# Side-chain swaps in a minibinder for ribonuclease HI

The target is ribonuclease HI from Candidatus Woesebacteria: MENALTIHSDGGARGNPGPGACAFIVEQNGRVVTKGSKYLGKVTNNFAEYSGVLLALDWLLNKSPFTNHHSPIIFLMDSELVVRQLTGLYKVKDENLKKLFTEVKKLTTEISSDIIFKNIPREQNKPADLLVNEELDNKASGNFM

The starting binder has 63 residues: MKRRYFKFIKEDGKLDIAVIFANGLFKDKDKEEVIKFVAPLFGVKDISDVEEIDEEEFKRLAK

The binder's second strand pairs with target strand residue I115, and the following loop hydrogen-bonds to target D114. Binder helix 1 lies against target M1, I74 and K118, and helix 2 against target L89.

Every structure and outcome here is computed, with nothing measured in an assay. Each step changes the binder and is compared with the best version so far, the working design.

## 1. L25H/F37I

After L25H/F37I, is the binder predicted to attach better? No, about as before, so the starting sequence stays. In the loop, H25 gives up leucine's packing on target H70 but keeps the backbone hydrogen bond to D114. In helix 1, I37 only grazes target M1, where phenylalanine packed. Neither packing contact seems essential here.

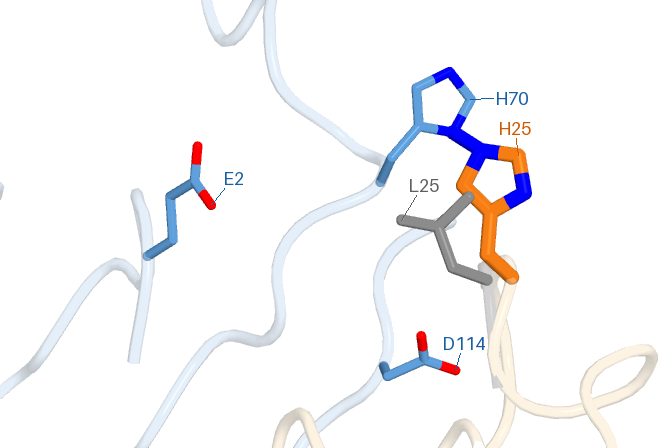
L25H near target H70 and D114, with the old side chain gray, the new one orange and target residues blue. Dashes in these pictures mark polar contacts in a single prediction; some don't hold up in repeat predictions, and the text doesn't count them.

## 2. A22S/L41A

Would A22S/L41A make a stronger or a weaker candidate? Far weaker, by prediction. Alanine at helix position 41 keeps the backbone hydrogen bond to target K118 but is too short to pack on M1 and I74. Loop residue 22 merely brushes target D114 before and after. Lost hydrophobic packing is a plausible cause, but the serine could also be responsible.

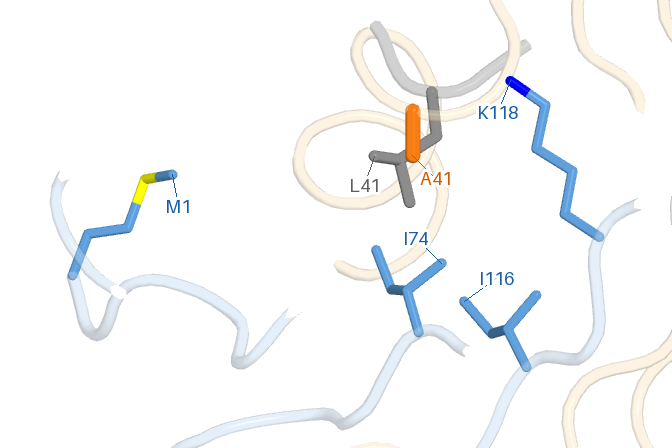
L41A beside target M1, I74, I116 and K118.

## 3. L41V

Does L41V weaken or strengthen predicted binding? Neither; it holds steady, and leucine stays. Valine still packs on target M1 and I74 and retains the backbone bond to K118. A smaller branched hydrophobic side chain apparently covers this patch well enough.

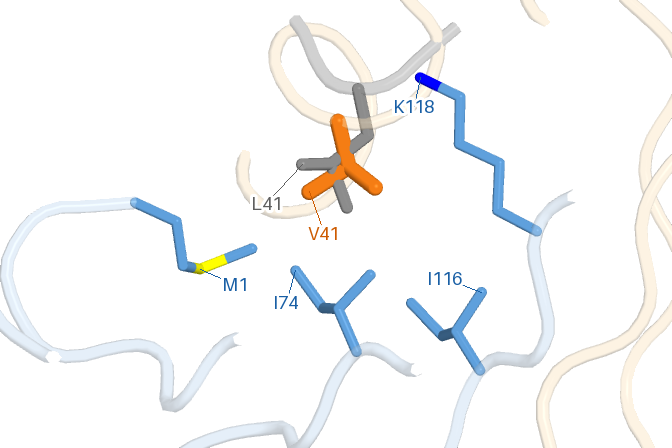
L41V beside target M1, I74, I116 and K118.

## 4. F21L/A22G

With F21L/A22G, would the modelled binder hold on more firmly? No, far less firmly. Like phenylalanine, strand residue L21 packs on target I115 and F117 and pairs with the I115 backbone. G22 still just skims D114. The contacts do not explain the drop, though glycine may loosen the start of the loop.

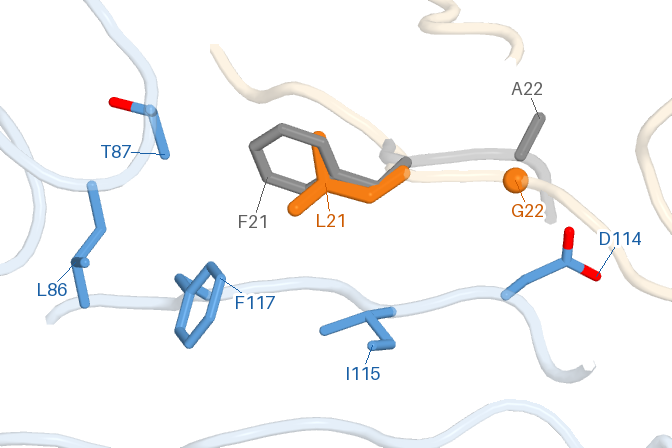
F21L/A22G near target D114, I115 and F117.

## 5. F21Y/A22L

Is attachment expected to improve after F21Y/A22L? No, it is much poorer. Y21 keeps phenylalanine's contacts and adds a hydrogen bond to the backbone of target L86. L22 hardly meets D114, while binder N23 shifts its packing from target S112 to S113. Each large drop so far involves replacing A22, which suggests alanine supports the loop's shape, although it is never swapped alone.

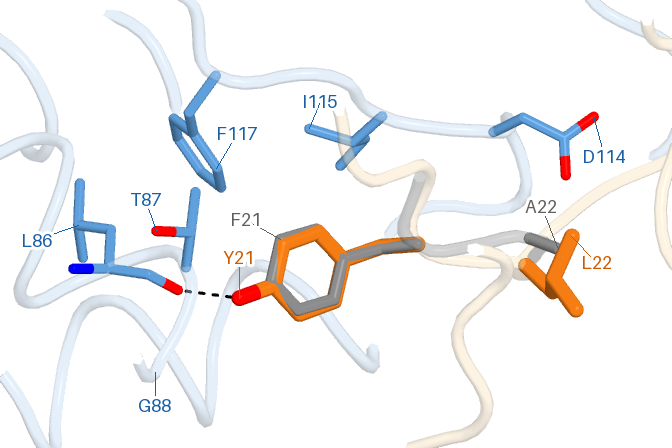
F21Y/A22L near target L86, D114, I115 and F117.

## 6. F58I

Is the F58I variant a stronger or a weaker candidate? Stronger, the prediction says, and it becomes the working design. This helix 2 position packs on target L89 with either side chain. The gains come elsewhere: binder D16 forms a salt bridge with target R84, V19 reaches target L89, and F37 reaches target I116. Replacing the ring may let the binder settle differently against the surface.

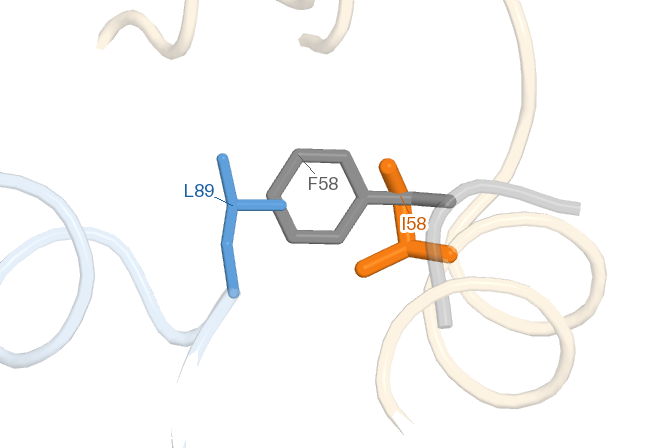
F58I beside target L89, with the old binder laid onto the new pose.

## 7. M1A

What does M1A do to computed binding? Very little, and methionine stays. The binder's first residue packs on target T109 whether it is methionine or alanine, so a long side chain seems unnecessary.

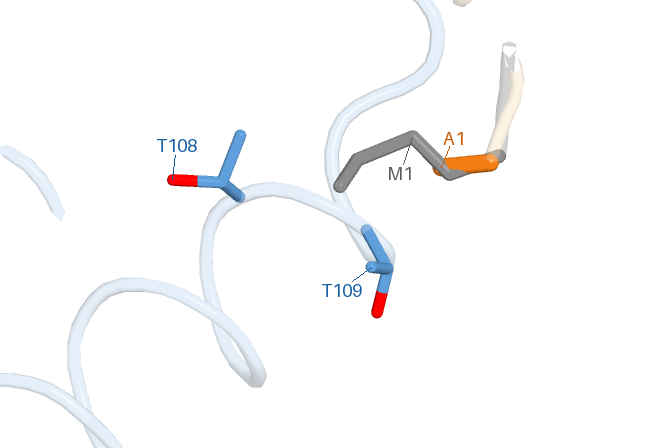
Binder M1A near target T108 and T109.

## 8. N23K

Would N23K give a firmer predicted hold? No, a looser one. In the working design, loop residue N23 hydrogen-bonds to the backbone of target T108, I111 and S113 and packs on S112. Lysine bonds to the T109 and I111 backbone and loses that packing, though its own backbone still bonds to D114. Binder L25 gains contact with target H70. Asparagine's short amide probably fits this backbone-lined spot better than a long, flexible amine.

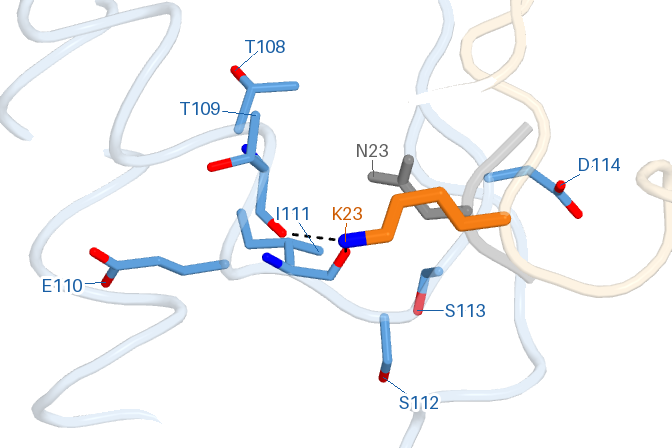
N23K beside target T108 through D114.

## 9. F21L/L25M

After F21L/L25M, does the modelled binder attach better? No, about as before, and neither swap is kept. L21 preserves the strand pairing and packing on target T108 and I115, but loses T87 and F117. M25 adds packing on target P72, while binder N23 loses its bond to S113. Leucine is tolerated at 21 here, which casts more suspicion on A22G in step 4, although the surrounding sequence differs.

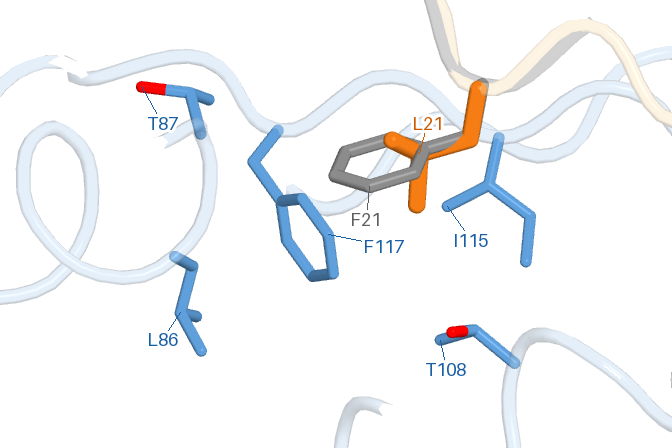
F21L near target T87, T108, I115 and F117.

## 10. N23G/F42L

Does N23G/F42L make a stronger or a weaker candidate? Weaker, as computed. Without a side chain, G23 retains only its backbone bond to target D114. In helix 1, L42 scarcely reaches target K118, whereas phenylalanine packed on both I116 and K118. Binder V19 and F21 also lose packing, and binder K10 approaches the like-charged target R84. The result fits a need for asparagine at 23, but either swap may contribute.

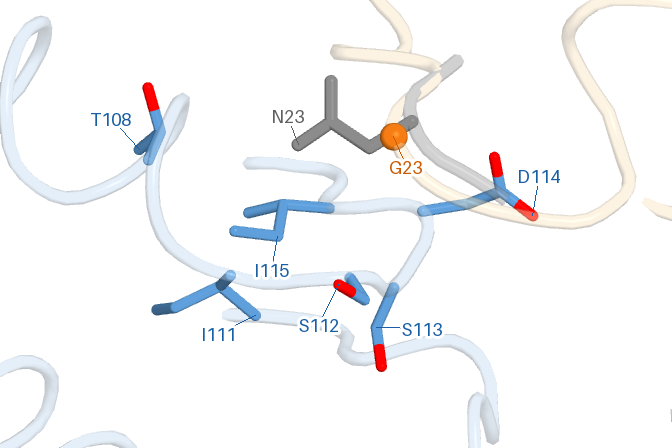
N23G near target T108, I111, S112, S113 and D114.

## 11. I17A/F26N

Does I17A/F26N weaken or strengthen expected binding? Neither, so the working design stands. Strand residue 17 still packs on target L89 as alanine. Loop residue N26 loses phenylalanine's packing on target P72 but adds a side-chain hydrogen bond to D114, perhaps a fair trade. Elsewhere, packing is both gained and lost, and binder K10 again nears target R84.

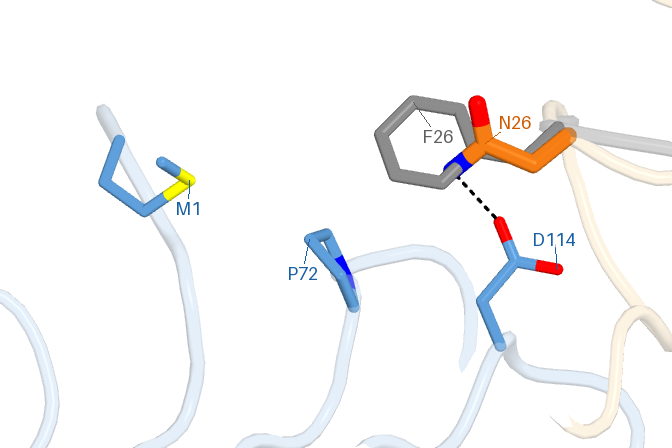
F26N near target M1, P72 and D114.

## 12. P40E/I58Y

Given P40E/I58Y, would the binder hold on more firmly? Yes, in the prediction, and both swaps join the working design. In helix 1, E40 packs on target M1, where proline made no lasting contact. Y58 keeps the packing on target L89 and hydrogen-bonds to the T87 backbone, something neither isoleucine nor phenylalanine can do with its side chain. Either swap could explain the gain. It comes despite losing the salt bridge from binder D16 to target R84, along with some packing by binder V19 and F21.

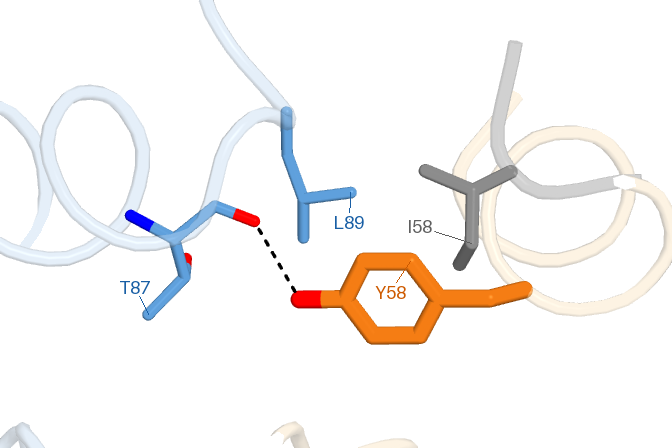
I58Y beside target T87 and L89.

## 13. E11P/V19L

Is the binder predicted to attach better after E11P/V19L? No, much the same, and both are set aside. Loop position 11 makes no stable target contact with either residue. On the strand, L19 packs on target T87 as valine does, so the extra carbon seems to add little.

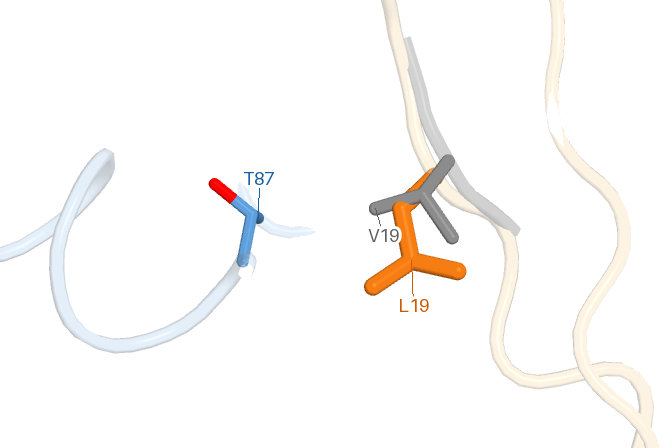
V19L beside target T87.

## 14. L25K/E40V

Would L25K/E40V be a stronger or a weaker candidate? Neither; it is computed as about equivalent and is not adopted. K25 packs on target P72 instead of H70 and keeps the backbone bond to D114. V40 packs on target M1 as glutamate does, suggesting that this contact needs no negative charge.

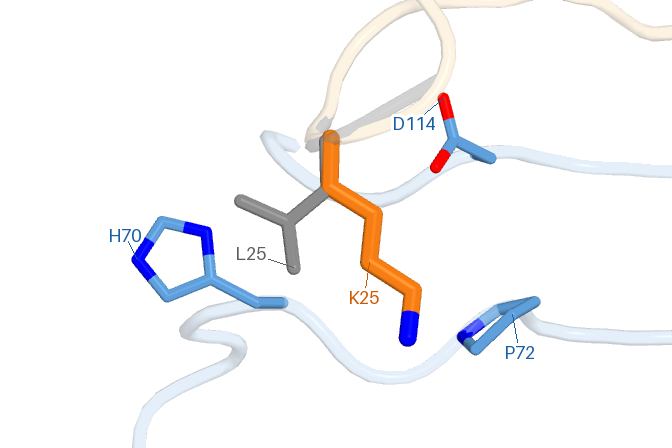
L25K near target H70, P72 and D114.

## 15. L25P

Does L25P shift predicted binding either way? No, it is steady, and leucine remains. Proline packs on target H70 but, having no backbone NH, loses the hydrogen bond to D114. Neighbouring loop residues also bond to D114, which may be why this bond can be spared.

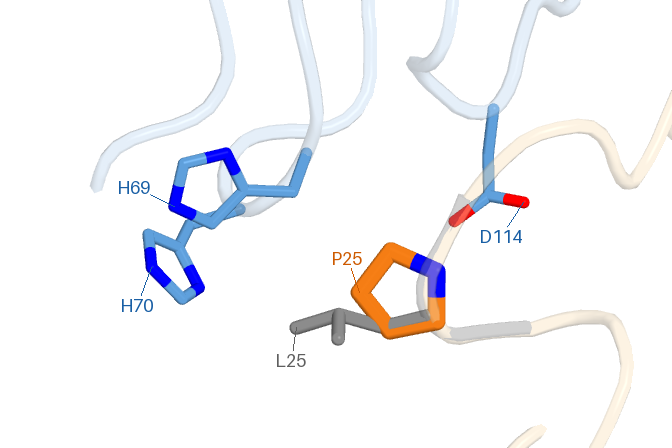
L25P near target H69, H70 and D114.

## 16. F37A/L41I

With F37A/L41I, would the modelled hold be firmer? No, less firm. F37 packs on target M1, P72 and I116, but alanine reaches only M1. I41 keeps most of leucine's contacts, losing only the packing on K118. New contacts from binder E40 to the target M1 backbone and from F42 to I116 do not compensate. Since valine is tolerated at 41, the missing ring at 37 is the likelier cause, though the swaps are not separated.

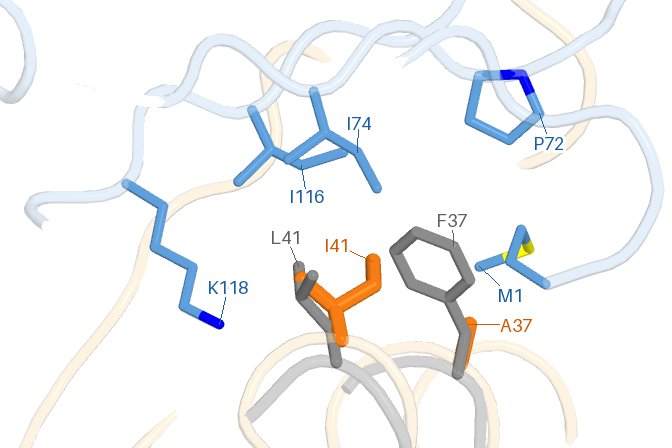
F37A/L41I near target M1, P72, I74, I116 and K118.

## The final design

The best design overall comes from step 12 and differs from the start by P40E/F58Y. Its predicted binding is far better than the start's, and its interface is modelled with confidence.

Its sequence is: MKRRYFKFIKEDGKLDIAVIFANGLFKDKDKEEVIKFVAELFGVKDISDVEEIDEEEYKRLAK

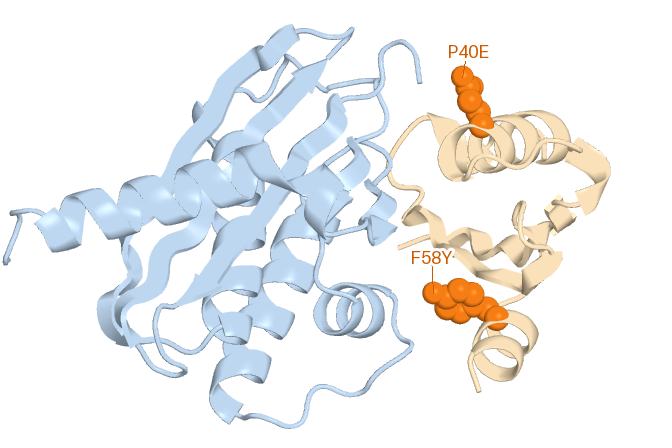
The whole final complex, with the target pale blue, the binder pale orange and side chains that differ from the start as orange spheres.

## What this target wants

The predictions favor a binder strand paired with target I115, with a hydrophobic side chain such as phenylalanine at binder 21. In the following loop they favor N23, whose amide bonds to the target backbone at T108 and I111, and apparently A22. Every variant replacing either is predicted to bind less well, though only N23K isolates the effect.

On helix 1, they favor substantial hydrophobic side chains at 37, 41 and 42, covering target M1, P72, I74, I116 and K118. Alanine at 37 or 41 and leucine at 42 appear only in weaker paired variants and are best avoided. On helix 2, they favor isoleucine over phenylalanine at 58, against target L89. They favor further a tyrosine that also bonds to the T87 backbone, when it comes together with E40.

Binder positions 1, 11, 17, 19, 26 and especially 25 appear to tolerate the swaps tried, with no predicted gain.